# An antibody Fv against a bacterial acyl carrier protein

The starting design is an antibody Fv, with a heavy chain (HC) and a light chain (LC), set against a bacterial acyl carrier protein.

Target: MTELRETVRQFILANFLQGEDPSNLTDDTELKESGILDSLSTLKLVSFLEETFKVEFEANDLDAGNLASLASIEKLVRSKQK

Starting design: VH: QVQLVQSGAEVKKPGASVKVSCKASGYTFTLEVLSWVRQAPGQGLEWMGVITYSKFGLYAQKLQGRVTMTTDTSTSTAYMELRSLRSDDTAVYYCARVVGTRDIVWGQGTTVTVSS VL: DIQMTQSPSSLSASVGDRVTITCRASEDVGPSLSWYQQKPGKAPKLLIYAARYLHTGVPSRFSGSGSGTDFTLTISSLQPEDFATYYCQQHKDSLTFGQGTKLEIK

Backbone model:
């Protein structure tokens, strides 16, 4: 797991999955379908990603496919870091 | 200490617009989600919308087209503008900072009265 | 937007009573539900987040349960400071509130 992906994983565990088994969040976990990402947690995640990785997203970057997993989020962030 | 300070009371005529400000202090504005909620006299809480400092957000379906939420990071201030005001827009308007899933800080409220 | 319906709309109770307030969502919201307390002239105060977790500083007589569409806030032994209006709010899709439940002293 890359440093970027691990940073995102730790944020999700600390903010959205408090008290849950950390093994419930894997690289393949479907974040929206599992209920981890809802409207509120998605906005908080986006805010965290932009500030932490100094990237700026556009509306279509936030489509469900781009935020579907830790791997998808990493790919999205790296695509904005150029 | 985290504080949200809102602009003062406003009296408006139907058809006008109002822009309420919400100034944050004591925290990093850029990591927060700001929600706007209103409450008409004697009525319940009505969610209006939510925004990040970077422009992403959602508006309540009822208000879509009449509301704009913006931020100014240089002044740590969020704004909510409601256009084409009607008498049933008379309410106390609150901004609220949402931190993680466990914390929320409310502004003191801004009374907006819409009367002819 | 997901509609939230609270029951009852108002309720009279005595100090020491056990009080139950319910909230029903028009769609499955999973655990994405919060409970707030509001006293006249004050901003709301968060009580319960993620359906069942107590916010910091909230007395243990408050508890929340439920998932999906049906949720319950319980006050196990009502205290004088608990007379207020209570709101649920879902945050699965948009952030809509229930219409509120006014809890009054009998």

Residues are numbered sequentially along each chain, and those without an HC or LC label belong to the target. All structures and binding changes described here are computed, not measured in the laboratory.

The HC lies along a target helix. HC V33, V50, T52 and V98 cover the nonpolar L40 and L43 and the neighboring K44, while HC F56 rests against V46, L62 and the stretch from F57 to A59. The third HC loop reaches N15, F16 and Q18. The LC meets the loop leading into the helix, where LC S32 and H91 hydrogen-bond to D38, and the backbones of LC K92 and S94 to S39.

Each candidate is made from, and compared with, the working design, meaning the best one so far.

## LC G30→Y

LC G30→Y is predicted to be advantageous and enters the working design. Neither residue touches the target steadily at this position in CDR-L1, but the surroundings change. LC P31 now packs against G35, LC S32 against D38, and LC R52 forms a salt bridge with E20, while HC contacts with S47 and K44 are lost. Replacing a flexible glycine may settle the loop in a more useful position.

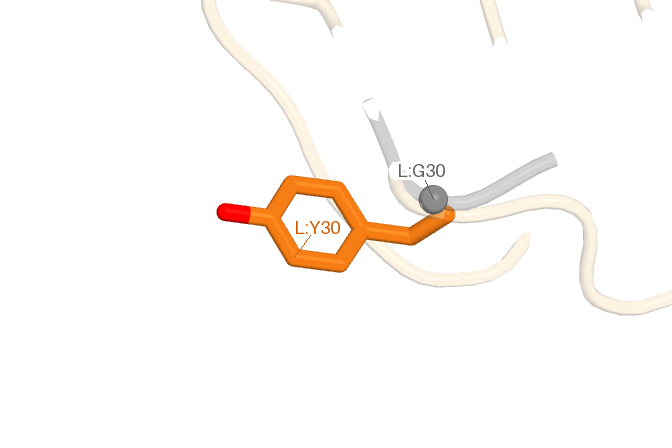
LC G30→Y, with no target residue near enough to draw; close-ups show the old side chain in gray, the new in orange and target residues in blue. The close-ups each come from a single predicted structure, whose polar contacts are dashed; the text follows the consensus of the predictions, so the two can differ.

## HC T101→Q

HC T101→Q is tolerated, with no clear predicted change. In CDR-H3, threonine lies against F16, and the longer glutamine touches N15 as well. HC V98 regains K44 as LC L95 loses L40, so the changes may offset one another. Threonine stays.

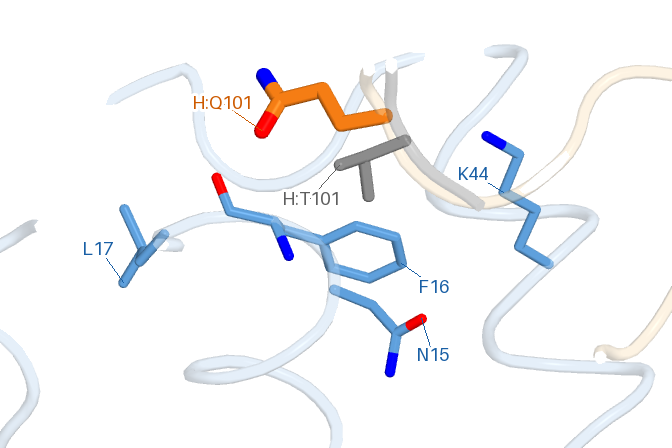
HC T101→Q beside target N15, F16, L17 and K44.

## HC V33→Y, HC F56→I and LC K92→Y

Together, HC V33→Y, HC F56→I and LC K92→Y are predicted to be severely damaging. The candidate cannot be placed reliably on the target, so its contacts are unknown. HC V33 previously sat against L43 and K44, where a tyrosine ring could be too bulky, but no substitution can be singled out. None is retained.

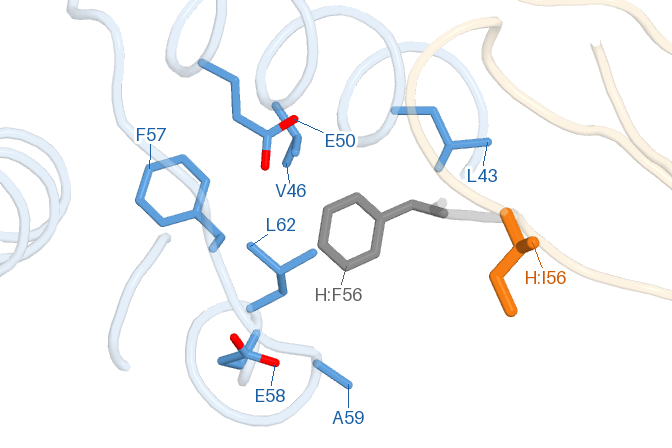
HC F56→I near target L43, V46, F57 and L62, with the candidate laid onto the earlier design's pose.

## LC K92→Y

On its own, LC K92→Y gives a predicted gain and is carried forward. The lysine in CDR-L3 contributed backbone hydrogen bonds to S39, whereas tyrosine packs against K32. An aromatic ring suits the long hydrocarbon portion of a lysine, and the substitution also removes a positive charge near that of K32. Nearby, LC Y30 reaches E33 and LC P31 reaches S34, although LC S32 releases D38 and HC R102 loses its bond to Q18.

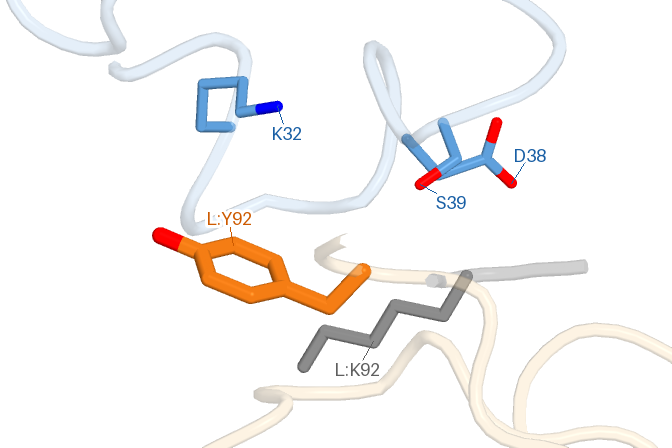
LC K92→Y with target K32, D38 and S39.

## HC V98→I

HC V98→I yields a poorer predicted binder, so valine remains. Valine touches both L40 and K44 in this comparison, and isoleucine only L40. With the loop as it stands, the extra carbon may be awkward to accommodate against the helix.

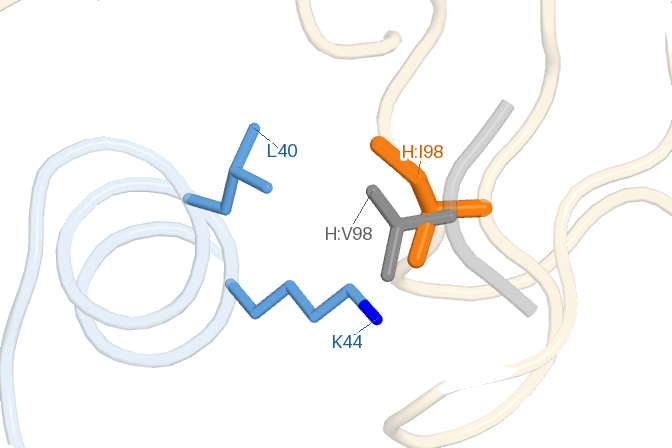
HC V98→I facing target L40 and K44.

## LC H91→T

The predicted effect of LC H91→T is neutral. Like histidine, threonine packs against D38, hydrogen-bonds to it and pairs its backbone with that of S39. It adds another backbone bond to S39, and HC T101 bonds to Q18. A small hydroxyl-bearing side chain apparently serves the aspartate as well as the ring does. The working design is unchanged.

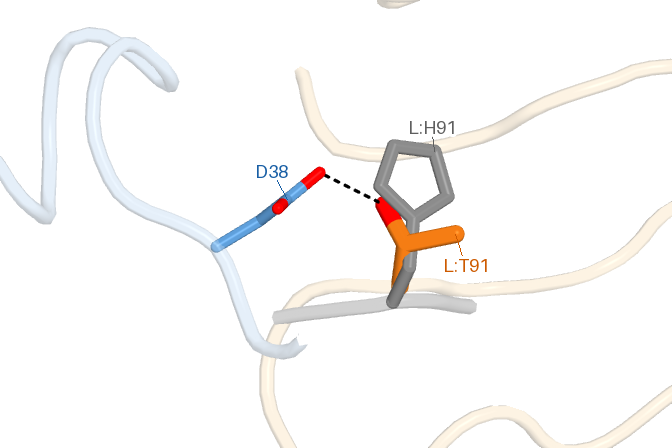
LC H91→T next to target D38.

## HC V33→L, HC F56→I and LC H91→T

Combining HC V33→L, HC F56→I and LC H91→T leaves predicted binding about level, and the set is not adopted. HC L33 covers L40, L43 and K44 as valine did, and LC T91 holds D38 and S39. HC I56 only grazes the patch around V46, F57 and L62 that phenylalanine covered. That broad aromatic contact seems dispensable in this combination.

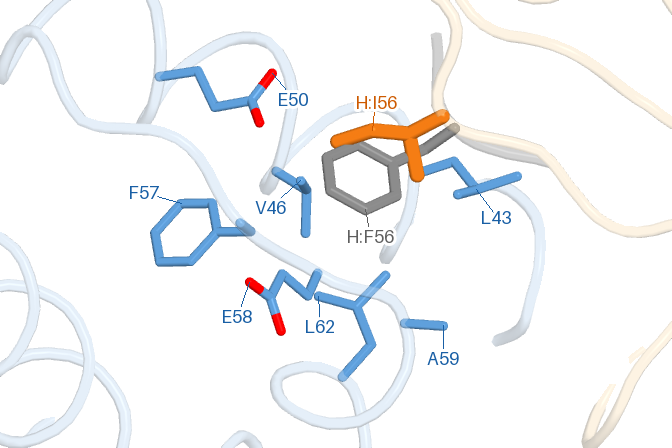
HC F56→I over target L43, V46, E50, F57 and L62.

## LC Y49→F

LC Y49→F is predicted to impair binding and is discarded. This framework tyrosine hydrogen-bonds to D38. Phenylalanine lacks the hydroxyl and makes only glancing contact, so the lost bond to the carboxylate is the likely cause.

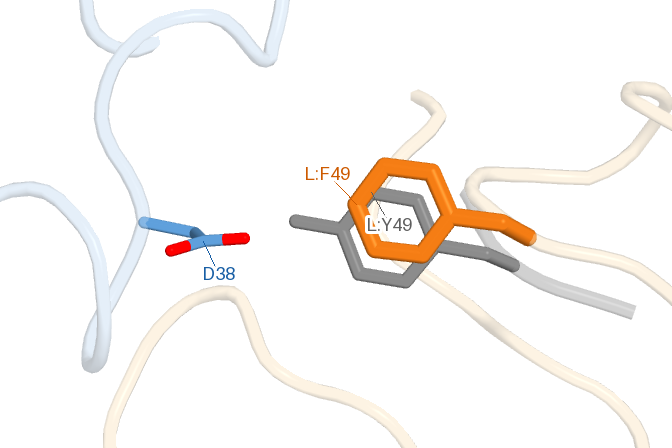
LC Y49→F beside target D38.

## LC Y30→E

LC Y30→E brings a predicted loss, and tyrosine is kept. The ring now lies against E33, whereas glutamate finds no lasting partner. LC P31 also leaves S34, and packing on D38 passes from LC H91 to LC S32. Glutamate probably suffers both from lacking the ring's flat surface and from approaching an acidic residue.

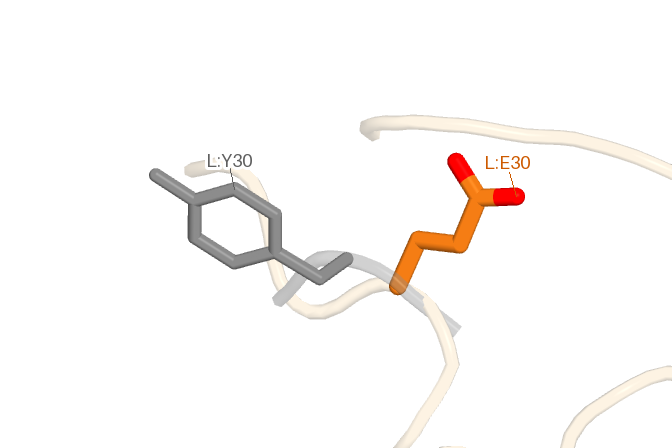
LC Y30→E, with the old binder laid onto the new pose and no target residue close enough to draw.

## HC F56→I, LC P31→T and LC H91→T

The candidate carrying HC F56→I, LC P31→T and LC H91→T is a much poorer predicted binder and is set aside. HC I56 still touches F57 and L62, and LC T91 still bonds to D38 and S39. LC T31, however, loses the proline's packing on S34 and G35. Since the other two substitutions were tolerated alongside HC V33→L, suspicion falls on removing the proline, which may stiffen CDR-L1, though that change is not tested alone.

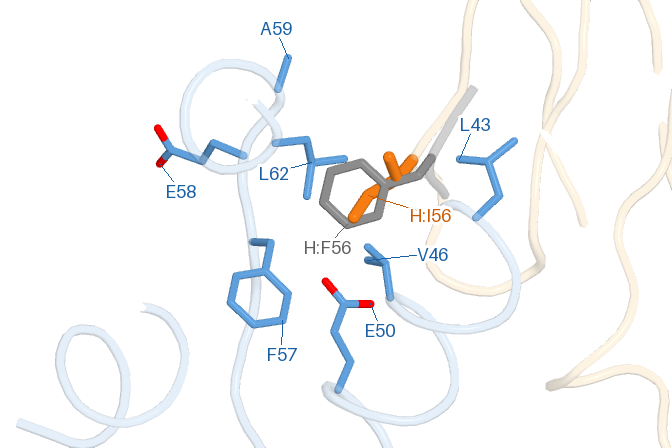
HC F56→I, shown with target V46, F57 and L62.

## HC F56→I, LC H91→T and LC S94→G

HC F56→I, LC H91→T and LC S94→G together are predicted to improve binding, and all three join the working design. HC I56 packs only on F57. LC T91 keeps D38 and adds a backbone bond to S39, LC G94 preserves the serine's backbone bond to S39, and HC T101 bonds to Q18.

The threonine and its extra bonds appeared earlier without a predicted benefit, so the contacts do not explain the gain. Glycine may let CDR-L3 fit more easily around S39, but the credit belongs to the combination.

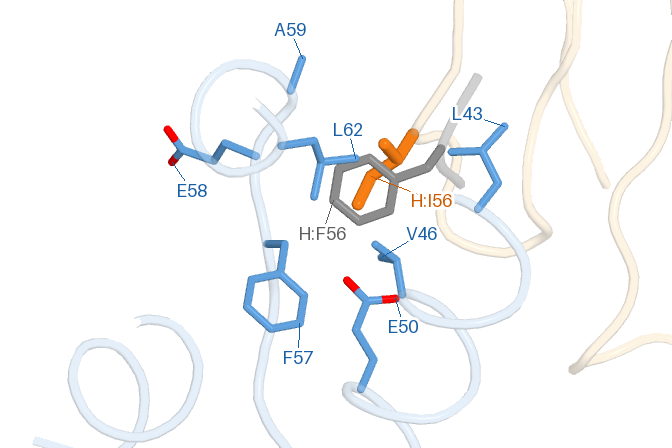
HC F56→I amid target V46, E50, F57 and L62.

## HC E32→D, HC V98→I and HC G100→D

HC E32→D, HC V98→I and HC G100→D are predicted to be tolerated as a group, without benefit, and are not kept. HC position 32 stays clear of the target. HC I98 touches L40, as valine does here. HC D100 gives up the glycine's backbone bond to K44 and merely brushes N15, Q18 and K44, while HC L31 picks up a backbone bond to K44. The earlier cost of isoleucine may therefore depend on its surroundings, or be offset here.

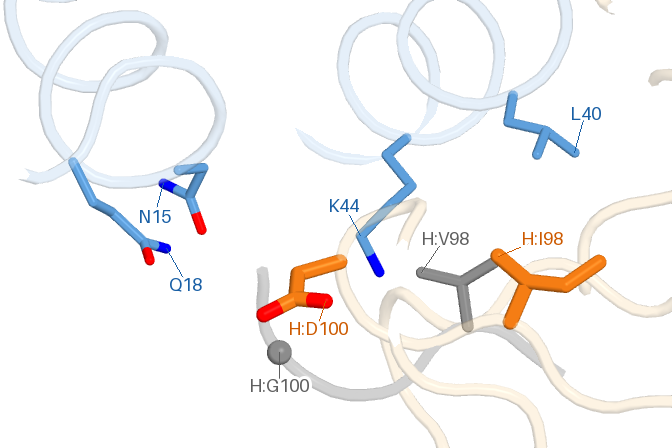
HC V98→I and HC G100→D with target N15, Q18, L40 and K44.

## HC T30→S

HC T30→S makes no appreciable predicted difference. Neither residue holds a steady contact, so the methyl group probably matters little, and the only addition is HC T101 touching N15. Threonine is retained.

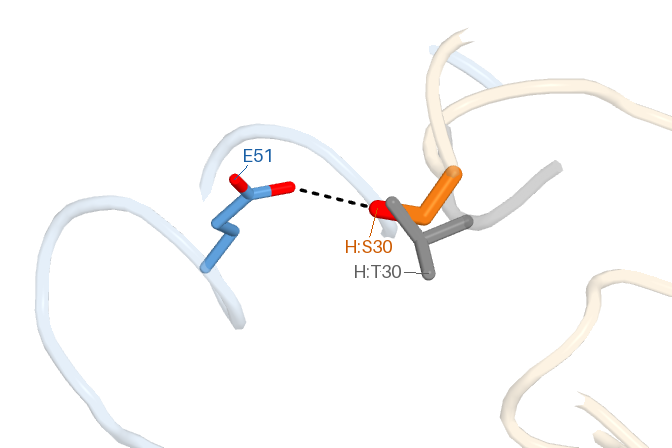
HC T30→S near target E51.

## HC V33→L

Taken alone, HC V33→L has a neutral predicted effect, and valine stays. Leucine extends the contact with L43 and K44 to L40, and HC L31 bonds to K44, but HC T101 loses its bond to Q18 and LC L95 leaves S39. Either aliphatic side chain appears to suit this nonpolar surface.

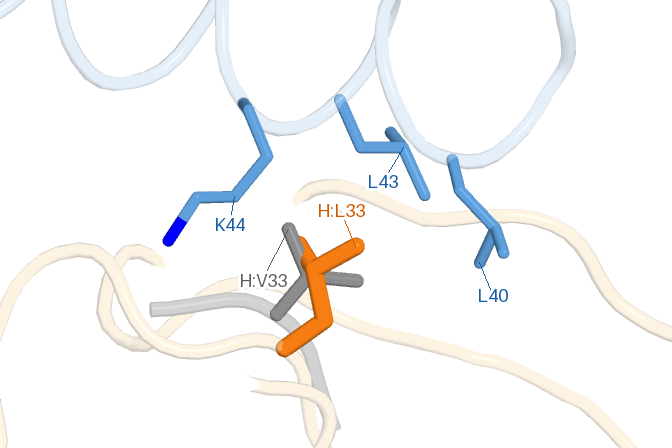
HC V33→L against target L40, L43 and K44.

## LC Y92→D

LC Y92→D causes a large predicted loss and is rejected. Aspartate maintains backbone bonding to S39 but loses the packing on K32, and forms no salt bridge in its place. LC Y30 and P31 also lose E33 and S34, although LC S32 regains D38. The ring seems to support this whole edge of the interface, and a carboxylate near E33 and D38 may add repulsion.

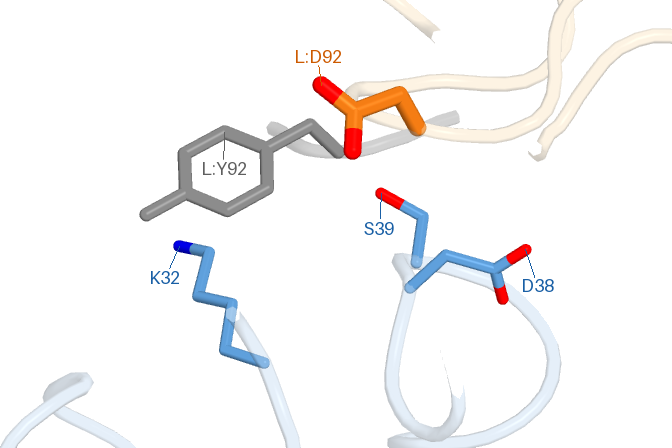
LC Y92→D alongside target K32, D38 and S39.

## The resulting design

The best design carries HC F56→I with LC G30→Y, H91→T, K92→Y and S94→G. It is a far better predicted binder than the starting design, and its interface is modelled with confidence.

Final design: VH: QVQLVQSGAEVKKPGASVKVSCKASGYTFTLEVLSWVRQAPGQGLEWMGVITYSKIGLYAQKLQGRVTMTTDTSTSTAYMELRSLRSDDTAVYYCARVVGTRDIVWGQGTTVTVSS VL: DIQMTQSPSSLSASVGDRVTITCRASEDVYPSLSWYQQKPGKAPKLLIYAARYLHTGVPSRFSGSGSGTDFTLTISSLQPEDFATYYCQQTYDGLTFGQGTKLEIK

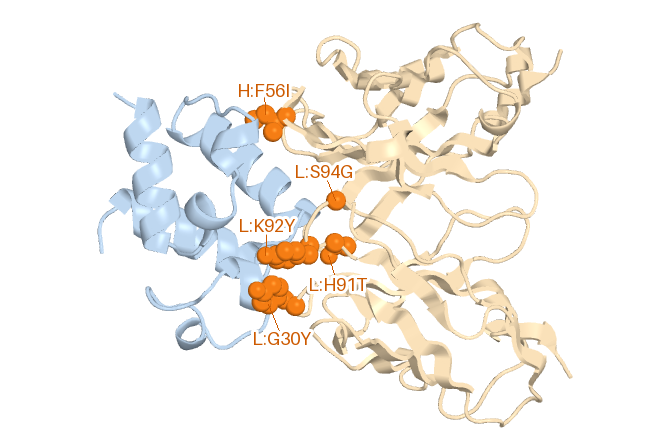
The whole final complex, with the target in pale blue, the binder in pale orange and side chains that differ from the start as orange spheres.

## What this target wants from a binder

The predictions favor broad, uncharged side chains against the stretch from K32 to G35: LC Y92 on K32, LC Y30 on E33 and probably LC P31 on S34 and G35. D38 calls for hydrogen-bond donors, namely the hydroxyl of LC Y49 and histidine or threonine at LC 91. S39 is held largely by the CDR-L3 backbone, with glycine at LC 94 in the best combination.

Over L40, L43 and K44, the models favor modest aliphatic side chains, with valine or leucine at HC 33 and valine the safer choice at HC 98. HC 56 needs no aromatic ring in the favored combination, and HC 30 and 101 accept the polar alternatives tried.

The changes to avoid are acidic residues at LC 30 and 92 and removal of the LC Y49 hydroxyl. Tyrosine at HC 33 and threonine at LC 31 also warrant caution, though their predicted losses arise only in combination with other substitutions.